User: How can a minibinder grip a surface where aromatic rings, which favor burial, lie among charged side chains, which favor water? The target is a DUF6265 domain-containing protein from Bacteroidota, possibly just one domain of it.

Target sequence: MKSLFLKIIILNLFTLSFYSCAQSIEKVEFLTGTWKVEGRDTYENWQKDNNTLIGKSYKIKDNKEHISETLSITTTNNIVTYTATVLNQNDGKGIDFILNSEVTKKLSFENLNHDFPKKIQYTKLSNTEVFVEVFGEGDKGFSYKMFKQE

Starting binder: METISEREARKIVRKVLGSLEELEELIKYNPALGGFLAFAFLDAEEFSDDVNDDVTFRISPEELEEALKEFKKKLEELENQ

This is the structural model for those sequences.
């Protein structure tokens, strides 16, 4: 009984992982483009390069980009990894967040061992509107909207 | 969970911390709380609560105020050594 139940669970997890892997880059492709944070001159840009999204967070001041963070989303061995590198932090080393495929209807990138943030979530509201949620311990954090630019 | 506006959060920060220098010290000594607040204040040119209110914080005002008071008390103890 237990052996058959375990085989059924493993088969279902493998099937879900296989489908998730086959469509992993497609799930994040909606992020491609330039997004403006509501009410601010703060932007997030993503560009697709094969199985990678390369991103940056920046502000416009005096007609110049001031990058605060570089970003990437990569797919390797059926794992989707979001990497954030904050300028002048962590000796220039990125922090990795793993996509939790058990979360549906939004992207949830998680690193529960990090002090803040532990989760970075993107919810597609429309082709031009994304809701971003950033969580720490006890689901304390902040949220904001971004609007797609041309 | 209880939420507060960006303006409310900044008012609480300004009530408990007196300056940008104390906010900068918070980041050094309490990275978790500092990281939480640093994103909200990335656009801050001044230590001000007169801002667009487009960011929502998921924390009670009481929790934020108590966390900041504990930090300030610890910072003052360190400075008196």
């Amino acid at each position: 009984m237990k052996s058959l139940f375990l085989k059924i669970i493993i088969l279902n997890l493998f099937t879900l992982s296989f489908y998730s892997c086959a469509q992993s880059i497609e799930k994040v492709e909606f992020l491609t483009g330039t997004w403006k944070v509501e009410g601010r001159d703060t932007y997030e840009n993503w560009q697709k390069d094969n199985n990678t999204l390369i991103g940056k967070s920046y502000k416009i001041k005096d007609n110049k980009e001031h990058i605060s963070e570089t970003l990437s989303i990569t797919t390797t061995n059926n794992i989707v990894t979001y990497t954030a590198t904050v300028l002048n932090q962590n000796d220039g080393k990125g922090i990795d967040f793993i996509l939790n495929s058990e979360v549906t209807k939004k992207l949830s990138f998680e690193n529960l061992n990090h002090d803040f943030p532990k989760k970075i979530q993107y919810t597609k509201l429309s082709n031009t509107e994304v809701f971003v949620e950033v969580f720490g311990e006890g689901d304390k954090g902040f949220s904001y909207k971004m609007f797609k630019q041309e | 969970m209880e939420t507060i506006s960006e303006r409310e959060a900044r008012k609480i920060v300004r009530k408990v911390l007196g300056s940008l220098e104390e906010l900068e010290e918070l980041i050094k000594y309490n990275p978790a709380l500092g990281g939480f607040l640093a994103f909200a204040f990335l656009d801050a040119e001044e230590f001000s609560d007169d801002v667009n209110d487009d960011v929502t914080f998921r924390i009670s005002p009481e929790e934020l105020e108590e966390a900041l008071k504990e930090f300030k008390k610890k910072l003052e103890e360190l400075e008196n050594q």

Expert: It has to cover the rings while leaving polar groups with partners or access to water. The target's strands carry F135, F142 and Y144 alongside K59, E133 and K140, and its loops add R40, D115 and F116. The binder starts with its second strand paired to the backbone of target G141 and S143, and its third helix against several of the rings. All structures and outcomes here are computed predictions, not laboratory measurements.

User: Each step is compared with the best design so far, the incumbent. What does the replacement M1→N do to the starting binder?

Expert: Predicted affinity stays about level. The binder's N-terminal methionine rests against target D139 and K140, whereas asparagine finds no lasting partner. That packing appears dispensable, and the incumbent stands.

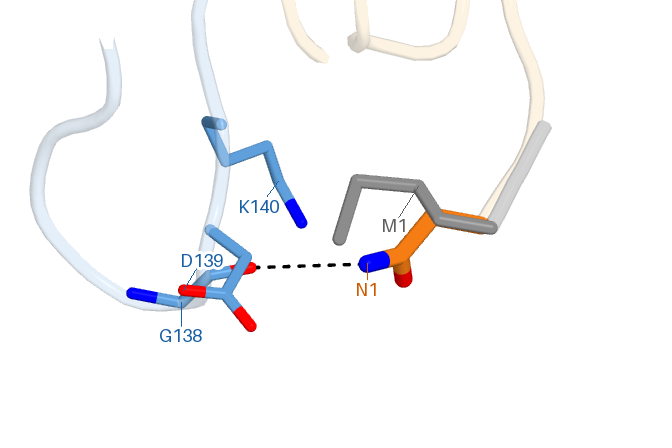
M1→N near target G138, D139 and K140, with the old side chain gray, the new one orange and target residues blue. These views use one predicted model apiece and draw its polar contacts as dashes; only those that persist from model to model count as bonds in the text.

User: What about N52→S, in a binder loop?

Expert: It is expected to make little difference. N52 hydrogen bonds to the backbone of target G39, which the shorter serine only grazes. The bond may be worth little because water can substitute for it. N52 stays.

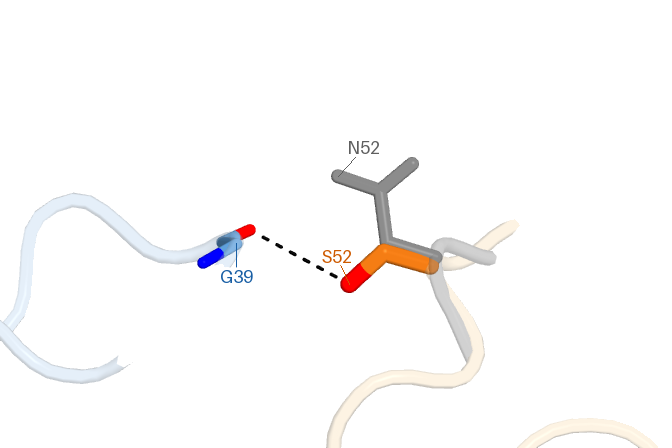
N52→S beside target G39.

User: And A40→Y, in the binder's third helix?

Expert: Predicted affinity decreases. Alanine just brushes target R40, and with tyrosine the binder has no reliably modelled placement. The contacts therefore leave the cause open, and the replacement is dropped.

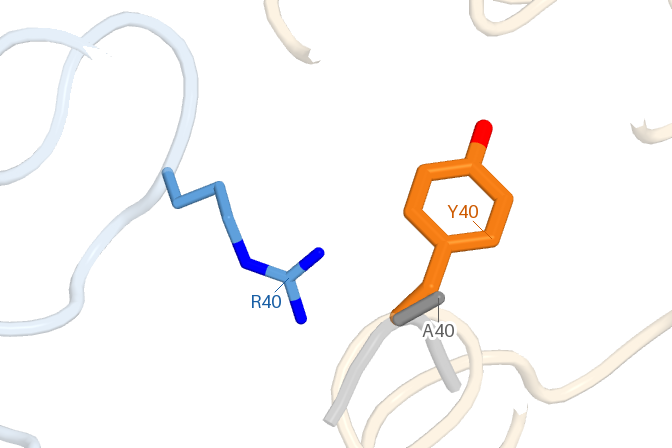
A40→Y with target R40.

User: How does A32→Y fare in the same helix?

Expert: Predicted affinity is essentially unchanged. Alanine lies against target D115, and tyrosine extends that contact to F116 and E137. Elsewhere, binder N52 loses its bond to target G39, and binder R58 its salt bridge to target E133. Gains and losses may cancel, and A32 remains.

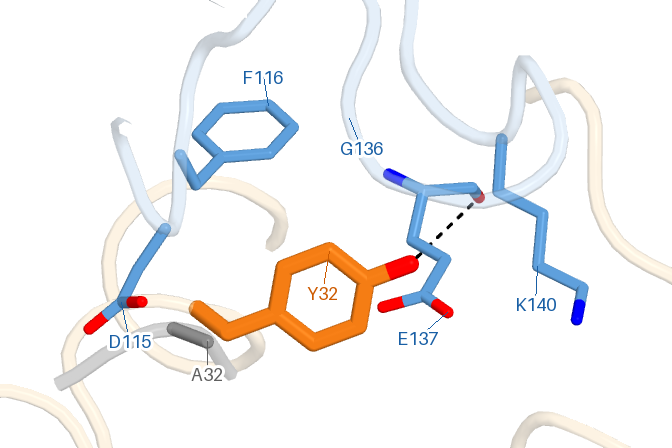
A32→Y among target D115, F116 and E137.

User: What happens with A40→W?

Expert: It is expected neither to help nor to hurt. Where alanine scarcely reaches target R40, tryptophan presses against V37, R40, F142 and Y144. Binder F36 gains contact with target F142, while binder F39 loses target Y144, so packing may be partly redistributed. Since tryptophan is tolerated, bulk alone cannot explain the tyrosine result here. The incumbent keeps alanine.

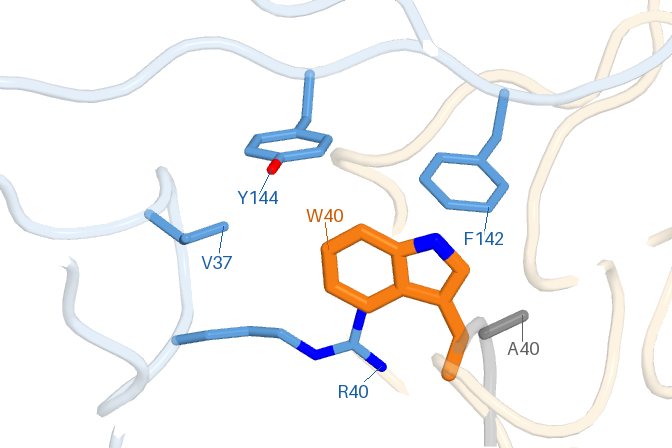
A40→W with target V37, R40, F142 and Y144.

User: What does R58→N do, on the binder's second strand?

Expert: This replacement is expected to hurt. Arginine forms a salt bridge with target E133, lies against F135 and pairs through its backbone with G141. The variant's position on the target is uncertain, but asparagine is plausibly too short to supply comparable side-chain contacts. It is not kept.

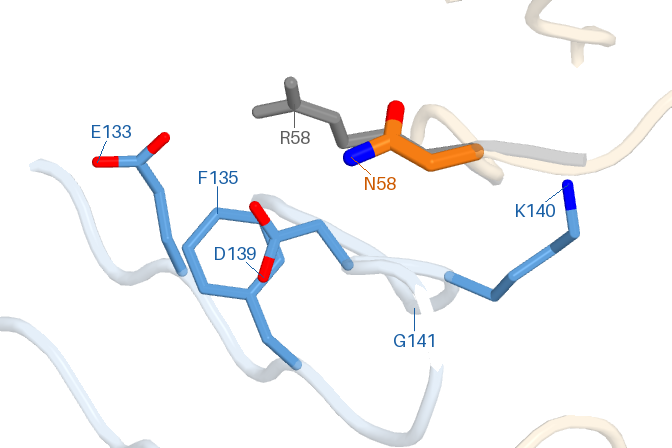
R58→N near target E133, F135 and G141.

User: And R58→E?

Expert: Predicted affinity decreases sharply, so this too is discarded. No trustworthy arrangement of the complex emerges. Glutamate would put a negative charge where arginine pairs with target E133, and probably cover F135 less well. Repulsion added to lost packing could explain why it fares worse than asparagine.

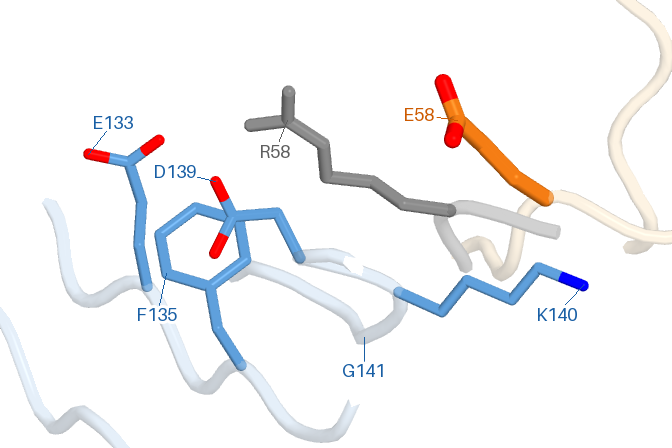
R58→E near target E133, F135 and D139.

User: Back in the third helix, what comes of A32→S?

Expert: There is little change in predicted affinity. Serine sits against target D115 as alanine does, and its hydroxyl picks up no evident bond across the interface. The starting design remains the incumbent.

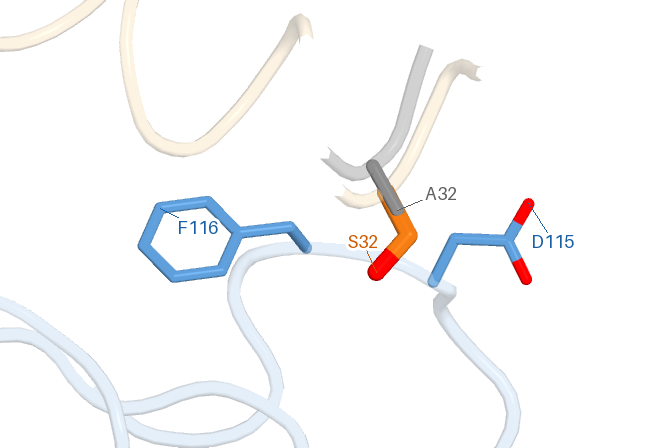
A32→S beside target D115 and F116.

User: What about V55→I, in the loop just before the second strand?

Expert: The step is predicted to be neutral. Valine touches target F142, and the larger isoleucine reaches R40 as well, while binder R58 gains contact with target K140. The added contacts seem to contribute little, and valine stays.

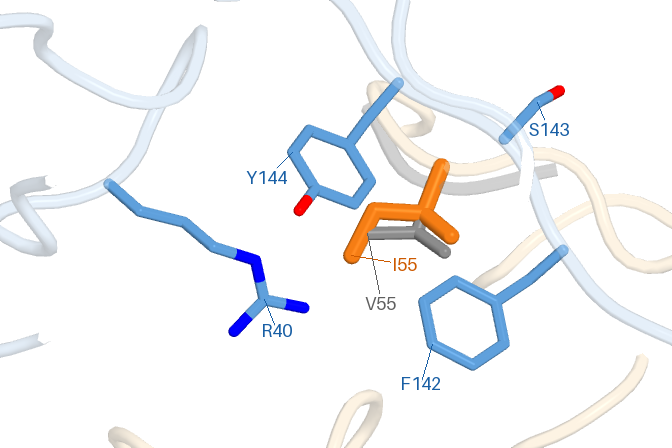
V55→I with target R40 and F142.

User: How does R58→Y turn out?

Expert: Predicted affinity increases greatly, and this design becomes the incumbent. Tyrosine preserves the backbone pairing with target G141 and the contact with F135. It trades the salt bridge for hydrogen bonds to target E133 and S143, and also settles against K140, G141 and S143. Binder N52 loses its bond to target G39.

A rigid ring tipped with a hydroxyl seems well matched to this mixed patch, covering surface while satisfying polar neighbors. Taken with asparagine and glutamate, it suggests that the position rewards reach and packing, and does not need a positive charge.

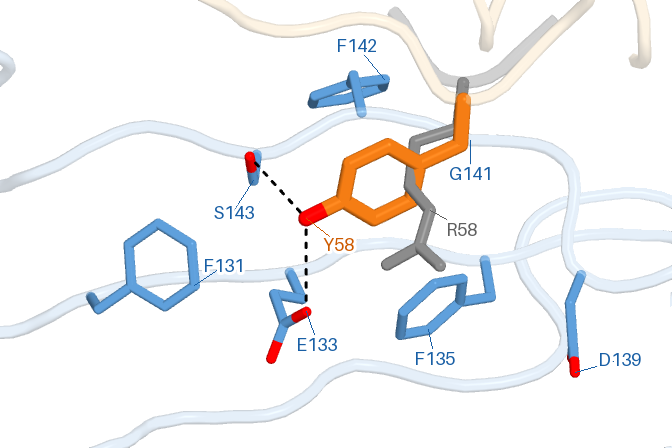
R58→Y among target E133, F135, G141 and S143.

User: With Y58 carried forward, what does F39→P do in the third helix?

Expert: It is expected to help, and it joins Y58 in the incumbent. Phenylalanine leans on target F142 and Y144. Proline keeps F142, gives up Y144 and makes a backbone hydrogen bond to target R40, presumably through its carbonyl, since it has no amide hydrogen. The bond from binder N52 to target G39 also returns.

Proline often disrupts helices, but here its restricted backbone may favor a local shape that suits the target's loop.

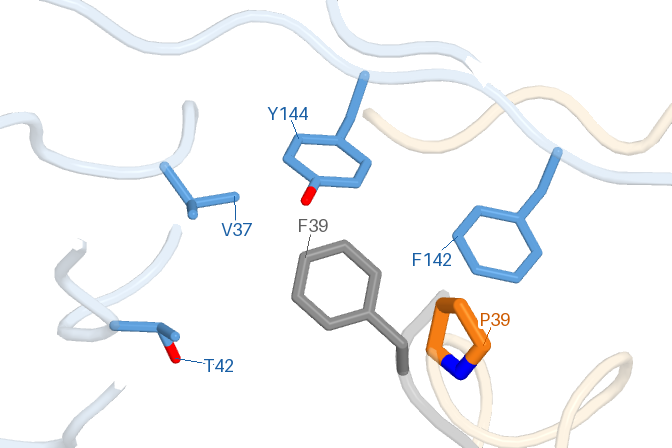
F39→P with target V37, F142 and Y144.

User: On that incumbent, what about N52→P?

Expert: Predicted affinity holds roughly steady. Proline cannot make asparagine's hydrogen bond to target G39, and instead nestles against G39 and R40. The exchange looks even, so N52 is retained.

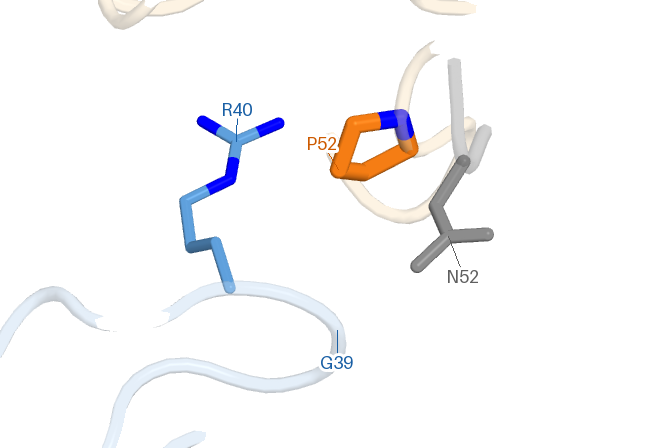
N52→P beside target G39 and R40.

User: And F36→L, in the third helix?

Expert: No appreciable effect on binding is expected. Leucine meets target F116, K140 and G141 just as phenylalanine does, although binder E63 no longer packs against target K140. A sizeable hydrophobic side chain seems sufficient without being aromatic. F36 stays.

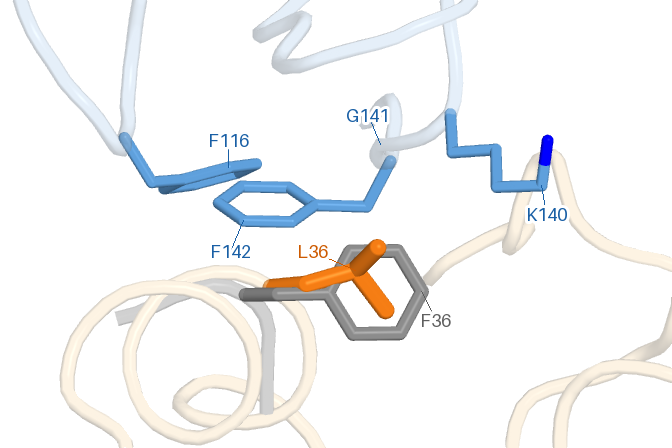
F36→L among target F116, K140 and G141.

User: What does V55→I do now that the binder has P39 and Y58?

Expert: Again, predicted affinity hardly moves. Isoleucine keeps valine's contact with target F142 and adds R40, as before. The extra carbon brings no clear benefit in either background and is not carried forward.

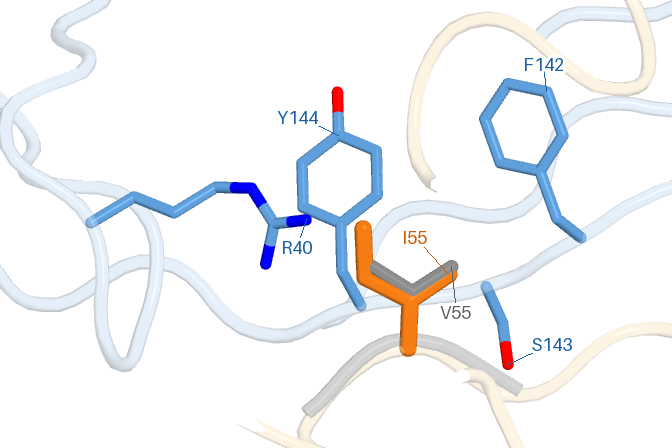
V55→I near target R40, F142 and Y144.

User: What about I59→N, in the loop just after the second strand?

Expert: This is expected to hurt badly, and I59 is kept. Isoleucine lies against target K140, probably along the hydrocarbon part of the lysine. Polar asparagine may spoil that packing or unsettle the binder next to Y58. Both are inferences, because the variant cannot be placed on the target with confidence.

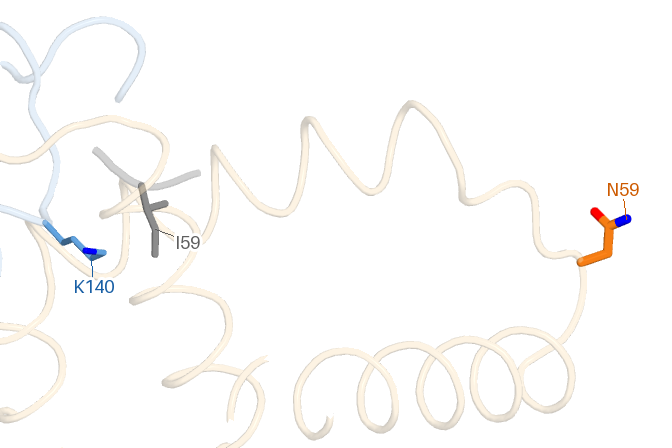
I59→N near target K140, with the variant laid onto the earlier design's pose.

User: How does N52→T compare?

Expert: It leaves predicted affinity much the same, and the incumbent stands. Threonine touches target G39 without asparagine's hydrogen bond. Together with serine and proline, it suggests that this bond is optional.

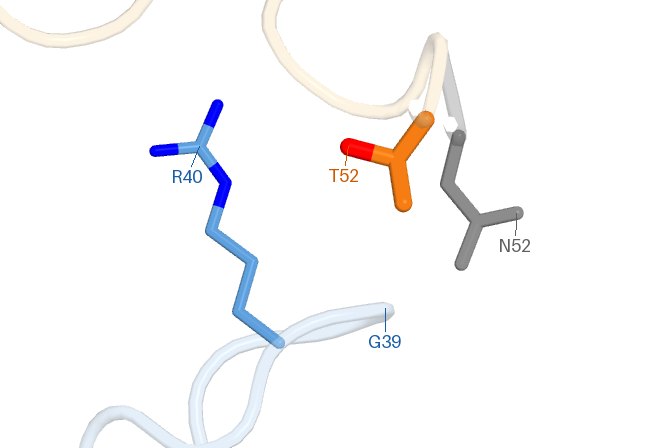
N52→T beside target G39 and R40.

User: And D43→Q, in the loop after the third helix?

Expert: Neither a gain nor a loss in affinity is predicted. Aspartate forms salt bridges with target R40 and K59, whereas neutral glutamine simply rests against R40. Surface ion pairs often barely repay the cost of shedding water, which may apply here. D43 remains.

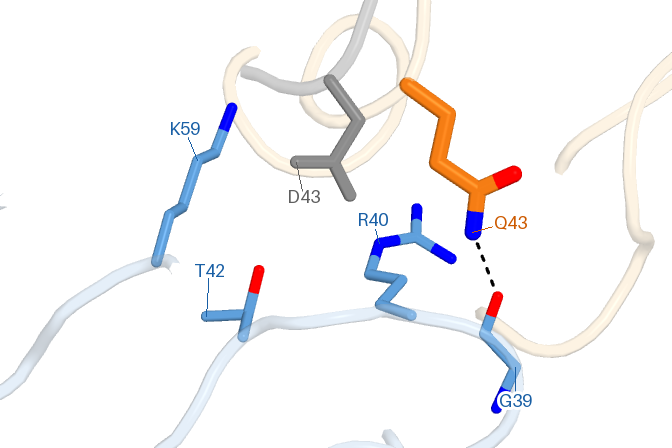
D43→Q with target R40 and K59.

User: Which design is best overall, and what does this target want from a binder?

Expert: The best carries R58→Y and F39→P, and its predicted affinity is far above that of the start, with a confidently modelled interface.

Final sequence: METISEREARKIVRKVLGSLEELEELIKYNPALGGFLAPAFLDAEEFSDDVNDDVTFYISPEELEEALKEFKKKLEELENQ

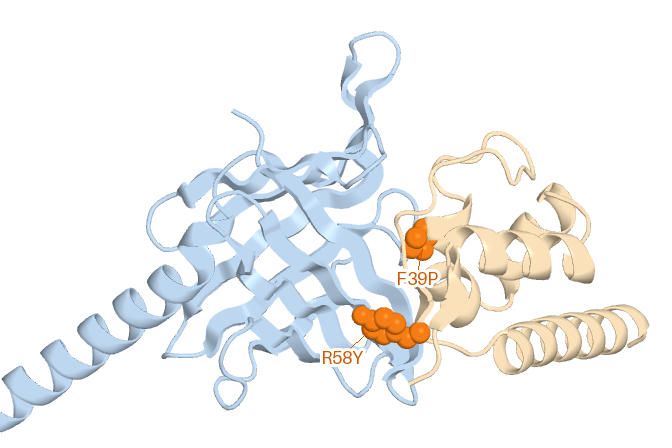
The whole final complex, with the target pale blue, the binder pale orange and the changed side chains, P39 and Y58, as orange spheres.

The predictions favor a binder strand that pairs through T56 and Y58 with the backbone of target S143 and G141. At binder position 58 they prefer tyrosine, which covers target F135 while hydrogen bonding to E133 and S143. Beside it, they favor hydrophobic I59 against target K140. In the third helix they prefer proline at 39, touching target F142 and bonding to R40, and accept phenylalanine or leucine at 36 against target F116. Binder V55 and F57 also cover target F142, though F57 is untested.

The predictions argue against asparagine and especially glutamate at binder position 58, asparagine at 59 and tyrosine at 40. They are largely indifferent to the replacements tried at 1, 32, 43, 52 and 55, even when contacts appear or salt bridges vanish. What they favor most is close packing with matched hydrogen bonds beside the paired strand.